# Editing a minibinder against a CopC protein

The target is a copper resistance CopC family protein from Castellaniella sp.

Target sequence: MSHGFTLQVRTVLLLGALTLAGMGQAWAHAHVVSQTPAQGTAAASPPETCVEFDSPLEVAFSQLNVQGPQGTVLDTGDAELRNDAHVLCASLPAALPGGDYEAHWVAVASDGHRMQGTYSFSVR

Starting binder, 65 residues: SPEAREEVARIRERLARRAGSDEELFELQTEEGVRLLAQGNDEVFRLLFAYFLEVRERVERARAA

Folding the sequences together gives this model.
């Protein structure tokens, strides 16, 4: 069946092209290095949450939003950058209920590439 | 894409007409960039970002003078 060989070659080339395009898009300019509060710990009354990246961010377009255990968006303070624009922080309201919180971040690298992600932290 | 470049040109012209200064233009471009990110329009955002940097540089030069 000669059609099987031809289809396999074309399929591999198409998949290869998609992989190369995806690899180009996967070259992120900012990658998460750490978070505060640390993963796997429960912080008492954390005054803020921070995420550290391995490259500098653009402050004007970078964002950090936090949801509480019930999905309620928290009233955080102004997001700010620290450590030569590598650490993105948001202030947290006082007296947070115990539970798991989810941070949603948008990072724009200094060359304009947008990335986004989430992390969780626990409050005791 | 040519369509995204045309959209960026339209955005630039609209914001330039509204702005009374380079500082106001920088603020308007920043607001537009946030809107484009919220819409997931990454190609238009990246192209507009080049103009954001150009305007920011003009504002920084004016502040240093």
């Amino acid at each position: 069946m000669s059609h099987g060989f031809t289809l396999q070659v074309r399929t591999v080339l198409l998949l290869g092209a998609l992989t190369l395009a995806g690899m180009g898009q996967a070259w992120a300019h900012a990658h998460v290095v750490s978070q505060t509060p640390a993963q796997g710990t429960a912080a008492a009354s954390p005054p803020e949450t921070c995420v550290e990246f391995d490259s500098p961010l653009e402050v004007a377009f970078s964002q950090l939003n936090v949801q509480g255990p019930q999905g309620t968006v928290l009233d955080t303070g102004d997001a700010e950058l620290r450590n030569d624009a590598h650490v993105l922080c948001a202030s947290l309201p006082a007296a947070l209920p115990g539970g798991d919180y989810e941070a949603h971040w948008v990072a724009v690298a200094s060359d304009g590439h947008r990335m986004q992600g989430t992390y969780s932290f626990s409050v005791r | 894409s040519p369509e995204a470049r045309e959209e960026v040109a339209r955005i630039r012209e609209r914001l330039a007409r509204r702005a009374g200064s380079d500082e106001e233009l920088f603020e308007l471009q920043t607001e537009e960039g946030v809107r484009l990110l919220a819409q997931g329009n990454d190609e238009v955002f990246r192209l507009l970002f080049a103009y954001f940097l150009e305007v920011r540089e003009r504002v920084e030069r004016a502040r240093a003078a």

All structures and binding effects here are model predictions, and experiments might show something different.

## Mutant 1

The binder's edits are L to R at position 37, F to L at position 49 and L to A at position 53. In helix 2, L37 rests against the target's F61 and R114. In helix 3, F49 covers the target's E58, F61 and S110 to G112, while L53 grazes S110.

Were the binder to take on these edits, the predicted result would be a loss of binding. No reliable pose emerges. Lost packing or a positive charge beside the target's R114 could be responsible, and the starting design remains the running best.

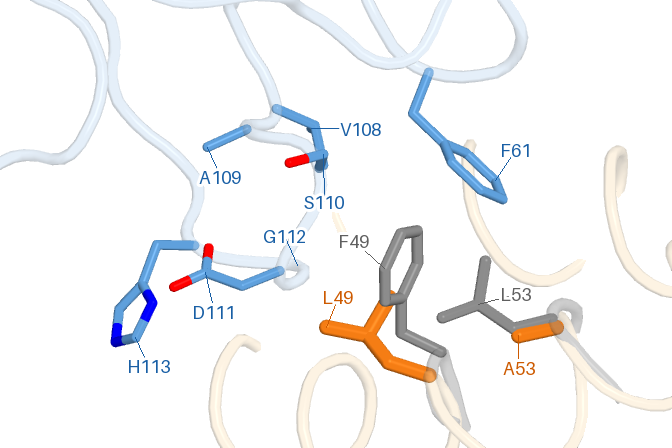
F to L at position 49 and L to A at position 53, overlaid on the earlier pose near F61 and S110 to G112, with old side chains gray, new ones orange and target residues blue. These views use one predicted model apiece and draw its polar contacts as dashes; some don't hold up in repeat predictions, and the text doesn't count them.

## Mutant 2

This time F to L at position 49 comes alone, replacing the ring that spans the target's E58, F61 and S110 to G112.

With this edit installed, the binder is expected to prove inferior, and its placement becomes uncertain. In the starting design, the broad ring probably supplies packing that leucine cannot match.

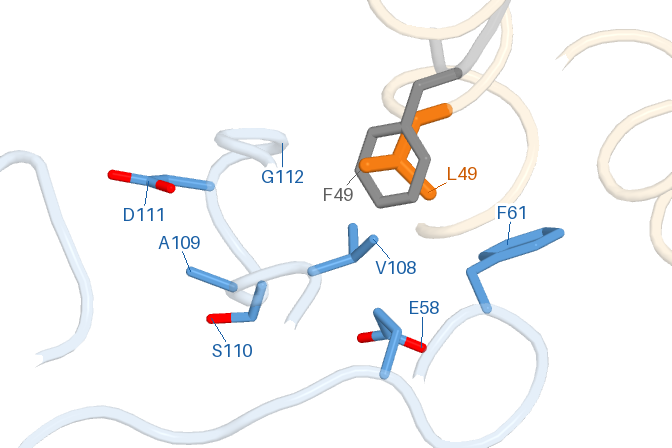
F to L at position 49, beside the target's E58, F61 and S110 to G112.

## Mutant 3

The binder is altered by F to T at position 45, in helix 3, where the ring lies against the target's F61 and V108.

Its predicted grip is thereby loosened, with no convincing pose. Small, polar threonine likely leaves this hydrophobic patch poorly covered.

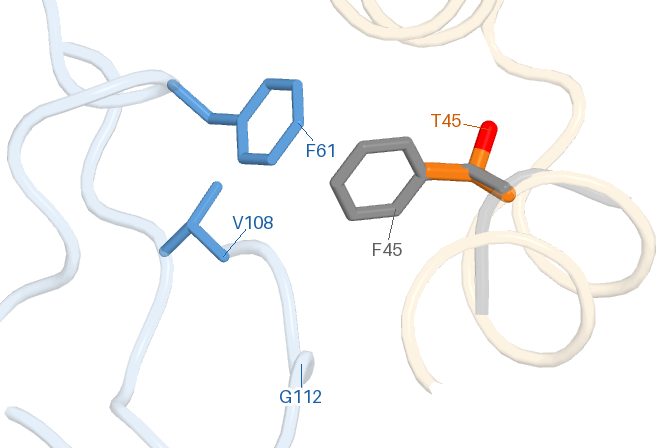
F to T at position 45, overlaid on the earlier pose near the target's F61, V108 and G112.

## Mutant 4

The edits are L to M at position 37 and F to Y at position 52. Both old residues touch the target's F61, and L37 also meets R114.

This mutant may well bind about as tightly as the running best, according to the prediction, and is not kept. M37 sits against the target's F61 and V108 and makes a backbone hydrogen bond to R114. Y52 stays on F61 and hydrogen bonds to E58. These conservative swaps seem tolerated, but the new bonds bring no net gain.

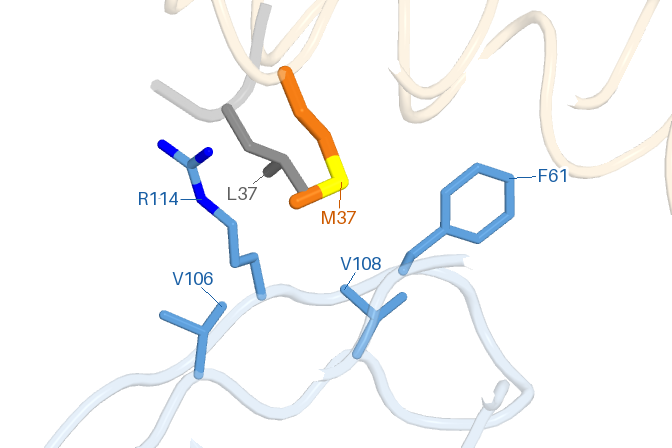
L to M at position 37, among the target's F61, V108 and R114.

## Mutant 5

Here the edits are V to A at position 34, F to D at position 45 and F to P at position 52. All three old residues press on the target's F61, with F45 also reaching V108.

Together, the changes decrease the binder's predicted affinity, and no dependable pose remains. Stripping away so much hydrophobic cover and putting a charge beside F61 is a plausible cause.

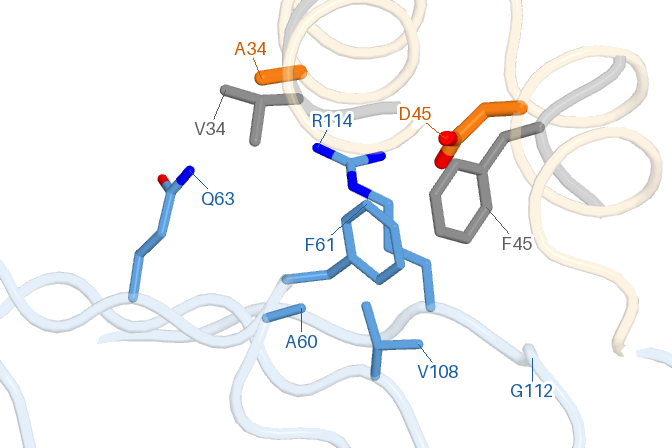
F to D at position 45 and V to A at position 34, overlaid on the earlier pose near the target's A60, F61 and V108.

## Mutant 6

Helix 3 receives D to P at position 42, R to Q at position 46 and F to Y at position 49. D42 forms a salt bridge with the target's R114, R46 brushes G112 and H113, and F49 lies across F61 and the nearby loops.

Were the binder to adopt these edits, the model would expect weaker binding. The complex is left unresolved. Proline cannot keep the salt bridge, though either other edit could share the blame.

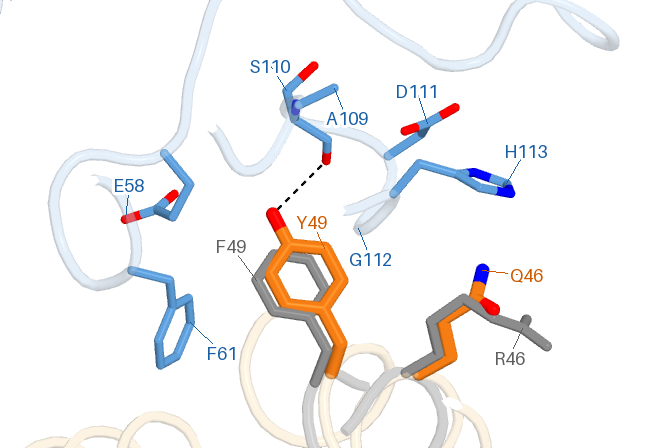
F to Y at position 49 and R to Q at position 46, near the target's E58, F61 and S110 to H113.

## Mutant 7

Helix 2 receives Q to M at position 29 and V to Q at position 34. Q29 has no lasting target contact, while V34 leans on the target's F61.

With both installed, the binder is predicted to prove superior, and it becomes the running best. Q34 still touches F61 and adds a hydrogen bond to the backbone of the target's A60. The binder's L37 gains a backbone hydrogen bond to R114, and its F45 now reaches G112. M29 makes no steady contact, so glutamine's reach and polar tip are the likelier explanation, though the edits are not separated.

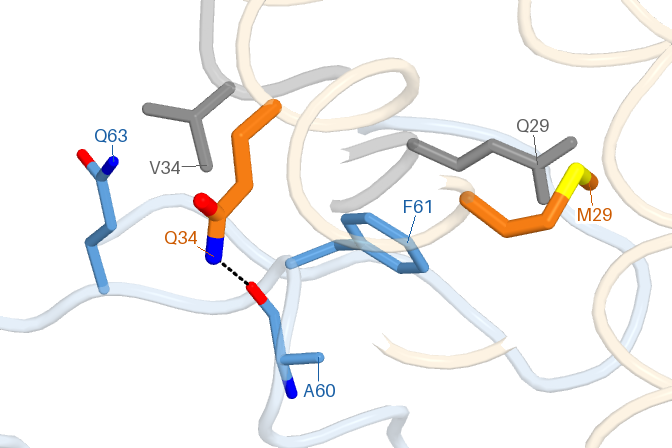
V to Q at position 34 and Q to M at position 29, with the target's A60, F61 and Q63.

## Mutant 8

The binder is altered by G to L at position 40 and F to M at position 49. G40, in a loop, skims the target's R114, and F49 covers the patch from F61 to G112.

Its modelled grip is thereby greatly loosened, and no pose is trustworthy. The loop may need glycine's flexibility, or methionine may replace the ring poorly.

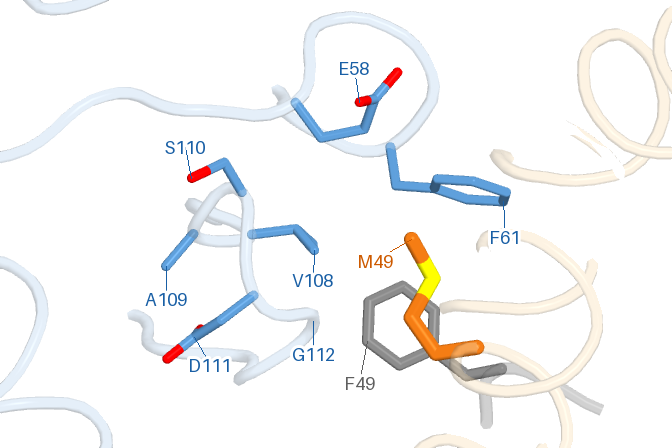
F to M at position 49, facing the target's E58, F61 and S110 to G112.

## Mutant 9

The edits are N to Q at position 41, F to L at position 49 and F to I at position 52. N41 is a loop residue without steady target contact. Both rings touch the target's F61, and F49 extends to E58 and S110 to G112.

The prediction is that this mutant may well bind more tightly than the running best, which it replaces. L49 touches only F61, I52 hardly reaches it, and Q41 has no steady contact, but the binder's T30 now settles against F61. The edit at position 49 hurt in mutant 2, so context matters. Perhaps removing both rings, with Q34 in place, lets the helices close differently around F61.

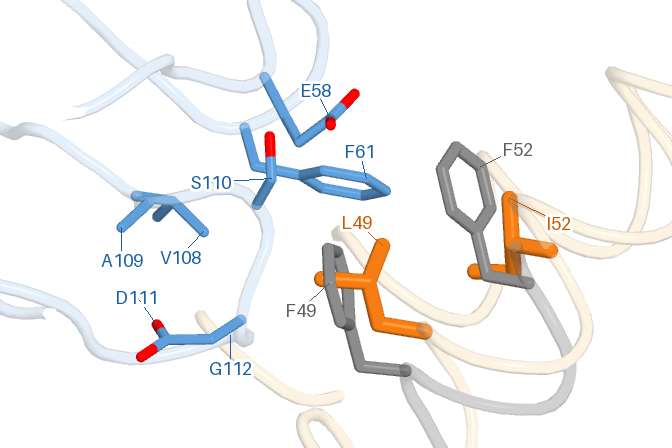
F to L at position 49 and F to I at position 52, around the target's E58, F61 and S110 to G112.

## Mutant 10

The single edit is Q to Y at position 34. Q34 hydrogen bonds to the backbone of the target's A60 and lies against F61.

This change sharply decreases the binder's predicted affinity, leaving no credible pose. A rigid, bulky ring probably cannot fit here while reaching the same backbone.

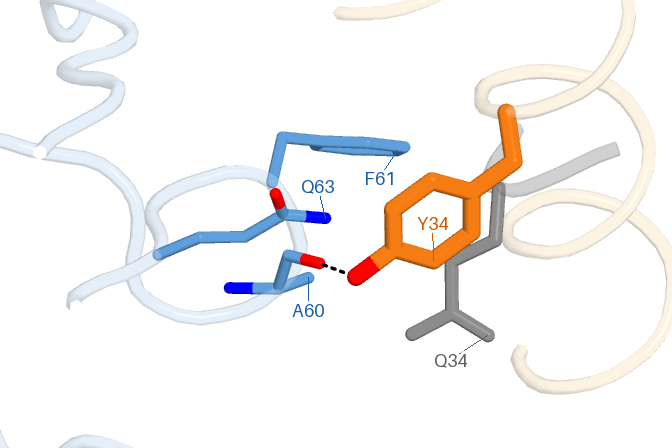
Q to Y at position 34, next to the target's A60, F61 and Q63.

## Mutant 11

The edits are T to F at position 30, Q to N at position 34 and F to S at position 45. All three old residues touch the target's F61. Q34 also bonds to A60, and F45 meets V108 and G112.

Were the binder to take these on, the computed result would be a large loss of binding. Its position on the target is unclear. Serine echoes the threonine of mutant 3, while F30 may crowd F61 and N34 may fall short of A60.

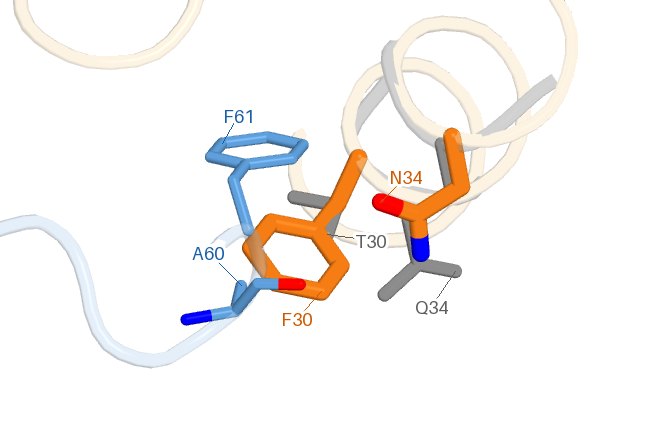
T to F at position 30 and Q to N at position 34, overlaid on the earlier pose near the target's A60 and F61.

## Mutant 12

The edits are Q to R at position 34 and L to V at position 37. Q34 engages the target's A60 and F61, while L37 rests on F61 and R114 and has a backbone hydrogen bond to R114.

With this pair installed, the binder is expected to be inferior. R34 preserves glutamine's contacts. V37 keeps the backbone bond but packs against V108 instead of F61 and R114. Valine may be too short, although arginine's charge could also matter.

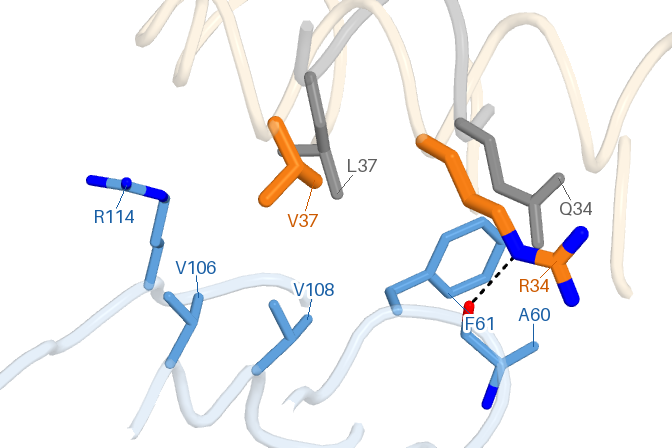
L to V at position 37 and Q to R at position 34, near the target's A60, F61, V108 and R114.

## Mutant 13

The binder is again altered by Q to R at position 34 and L to V at position 37, now with Q to R at position 39. Unlike Q34 and L37, which flank the target's F61, Q39 has no steady target contact.

The predicted grip is loosened. R34 keeps its hold on A60 and F61, and R39 finds no partner. The binder's V37 and D42 now pack against the target's R114, and its I52 against F61. V37 still misses F61, which may explain the shared outcome.

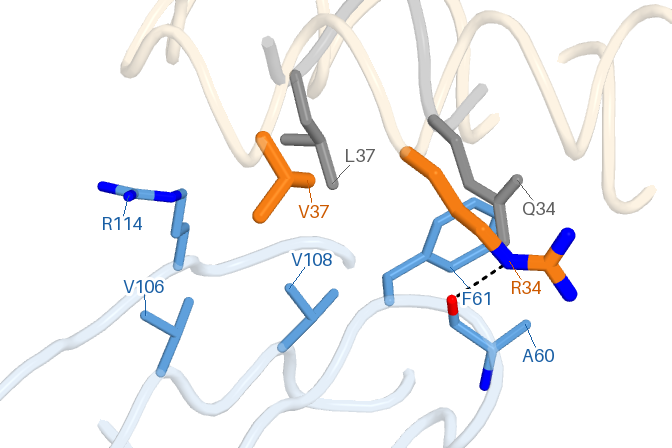
L to V at position 37 and Q to R at position 34, with the target's A60, F61, V108 and R114.

## Mutant 14

The edits are L to E at position 37 and F to L at position 45. L37 sits against the target's F61 and R114, and F45 against F61, V108 and G112.

By the model's account, this mutant may well bind far less tightly than the running best. It has no settled pose. Glutamate might seem a partner for R114, but a charge beside F61 and a smaller residue at position 45 probably erode the hydrophobic center.

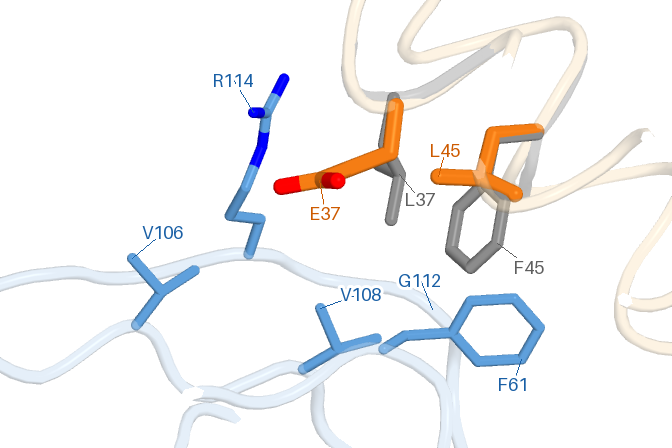
L to E at position 37 and F to L at position 45, overlaid on the earlier pose near the target's F61, V108 and R114.

## Mutant 15

The edit is R to V at position 56, in helix 3, where arginine forms a salt bridge with the target's E58.

This change greatly decreases the binder's predicted affinity, and the docking becomes unreliable. Short, uncharged valine cannot pair with E58, suggesting that the bridge is an important anchor.

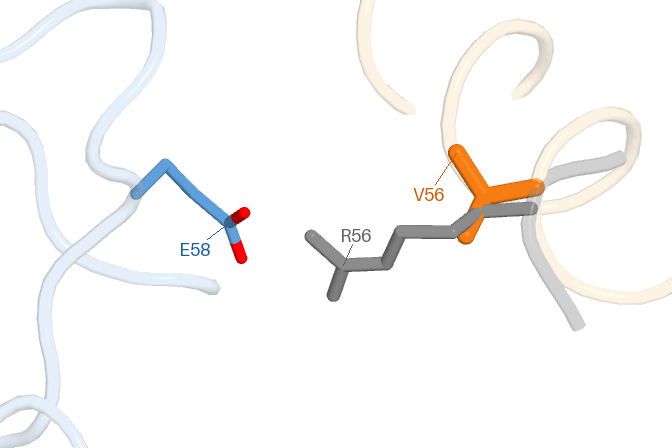
R to V at position 56, opposite the target's E58.

## Mutant 16

The edits are R to A at position 46 and R to K at position 56. In the running best, R46 lies along the target's G112 and H113, and R56 pairs with E58.

Were the binder to accept both, the predicted result would be weaker binding. K56 retains the salt bridge, while A46 only grazes G112. Lost packing at position 46 is a likely cause, though lysine may also be a poorer partner for E58.

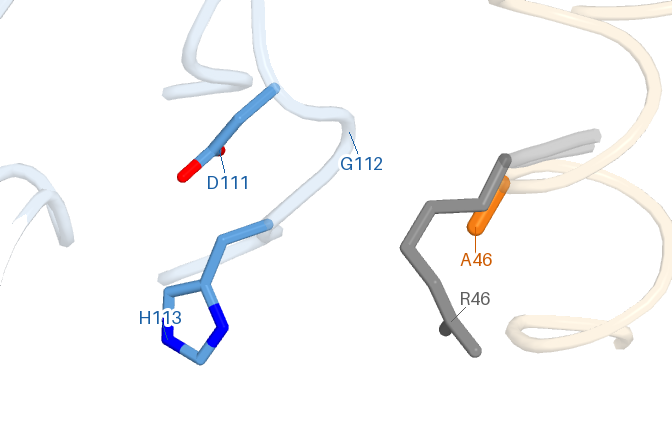
R to A at position 46, beside the target's D111, G112 and H113.

## Mutant 17

The edit is L to H at position 47, a helix 3 residue with no steady target contact.

With histidine installed, the binder is predicted to prove superior and becomes the running best. H47 makes no steady contact either, so the contacts do not explain the gain.

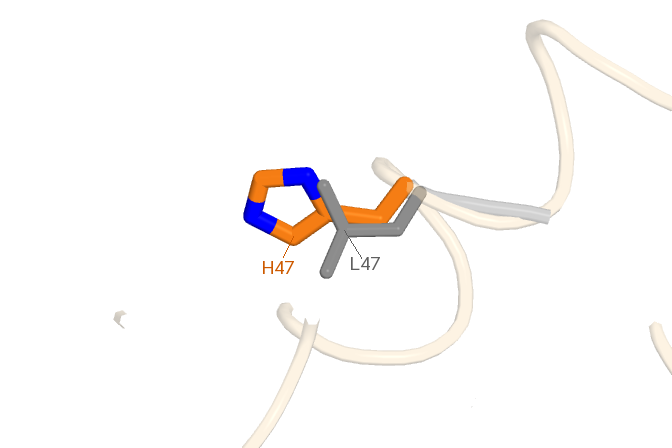
L to H at position 47, with no target residue close enough to draw.

## Mutant 18

The binder is altered by L to V at position 15, F to L at position 26 and A to P at position 50, one in each helix. None of the old residues touches the target consistently.

Its predicted grip is thereby tightened, and all three edits are carried forward. The new residues also lack steady target contacts, leaving the gain unexplained. Proline often bends a helix, so a change in the binder's own shape is one possibility.

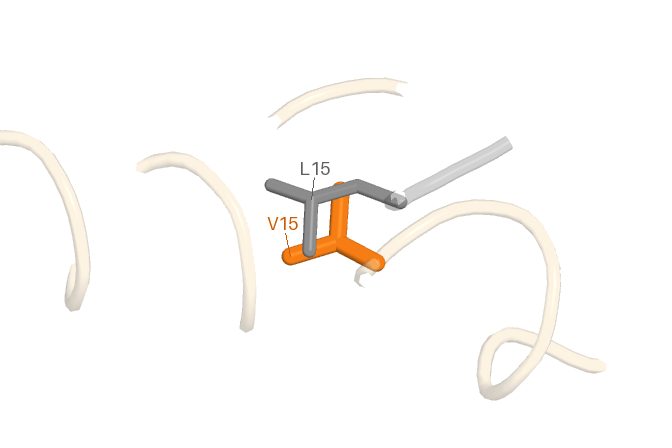
L to V at position 15, with no target residue near enough to show.

## Mutant 19

The edits are G to L at position 33, Q to L at position 34 and F to Q at position 45. G33 just brushes the target's F61, Q34 engages A60 and F61, and F45 covers F61, V108 and G112.

These changes steeply decrease the binder's predicted affinity, and no clear pose survives. L34 has no side-chain hydrogen bond to offer, Q45 puts a polar group on a hydrophobic patch, and L33 may crowd F61. Any of these could contribute.

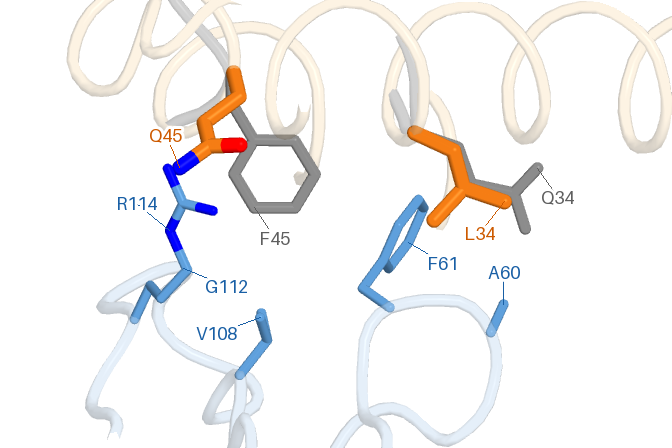
F to Q at position 45 and Q to L at position 34, overlaid on the earlier pose near the target's A60, F61 and V108.

## What this target wants

The overall best is mutant 18, which carries the edits of mutants 7, 9 and 17 as well as its own. It is predicted to bind far better than the starting design, with a confidently modelled interface.

Final sequence: SPEAREEVARIRERVARRAGSDEELLELMTEEGQRLLAQGQDEVFRHLLPYILEVRERVERARAA

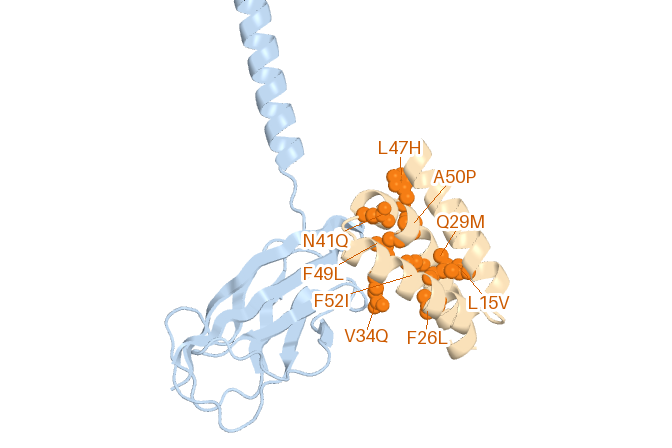
The final complex, with the target pale blue, the binder pale orange and side chains that differ from the start as orange spheres.

The predictions favor a binder that surrounds the target's F61, here with T30, Q34, L37, F45 and L49. Position 45 appears to need phenylalanine, which also covers the target's V108 and G112, since every mutant replacing it fares worse. Position 37 suits a hydrophobic chain long enough to reach F61, such as leucine or methionine. Position 34 suits glutamine, which can both touch F61 and hydrogen bond to the backbone of A60. Positions 49 and 52 can do without rings, but leucine at 49 succeeds only alongside other edits.

Around this center, the predictions favor a long, positive side chain at binder position 56 for the target's E58. They also favor keeping the binder's R46 along G112 and H113 and its D42 paired with R114, although neither is edited alone.

The modelled outcomes argue against small or polar residues at binder position 45, tyrosine at 34 and loss of the charge at 56. Less certainly, they discourage valine or a charged residue at 37. Some predicted gains come from positions with no steady target contact, so the rest of the binder deserves attention too.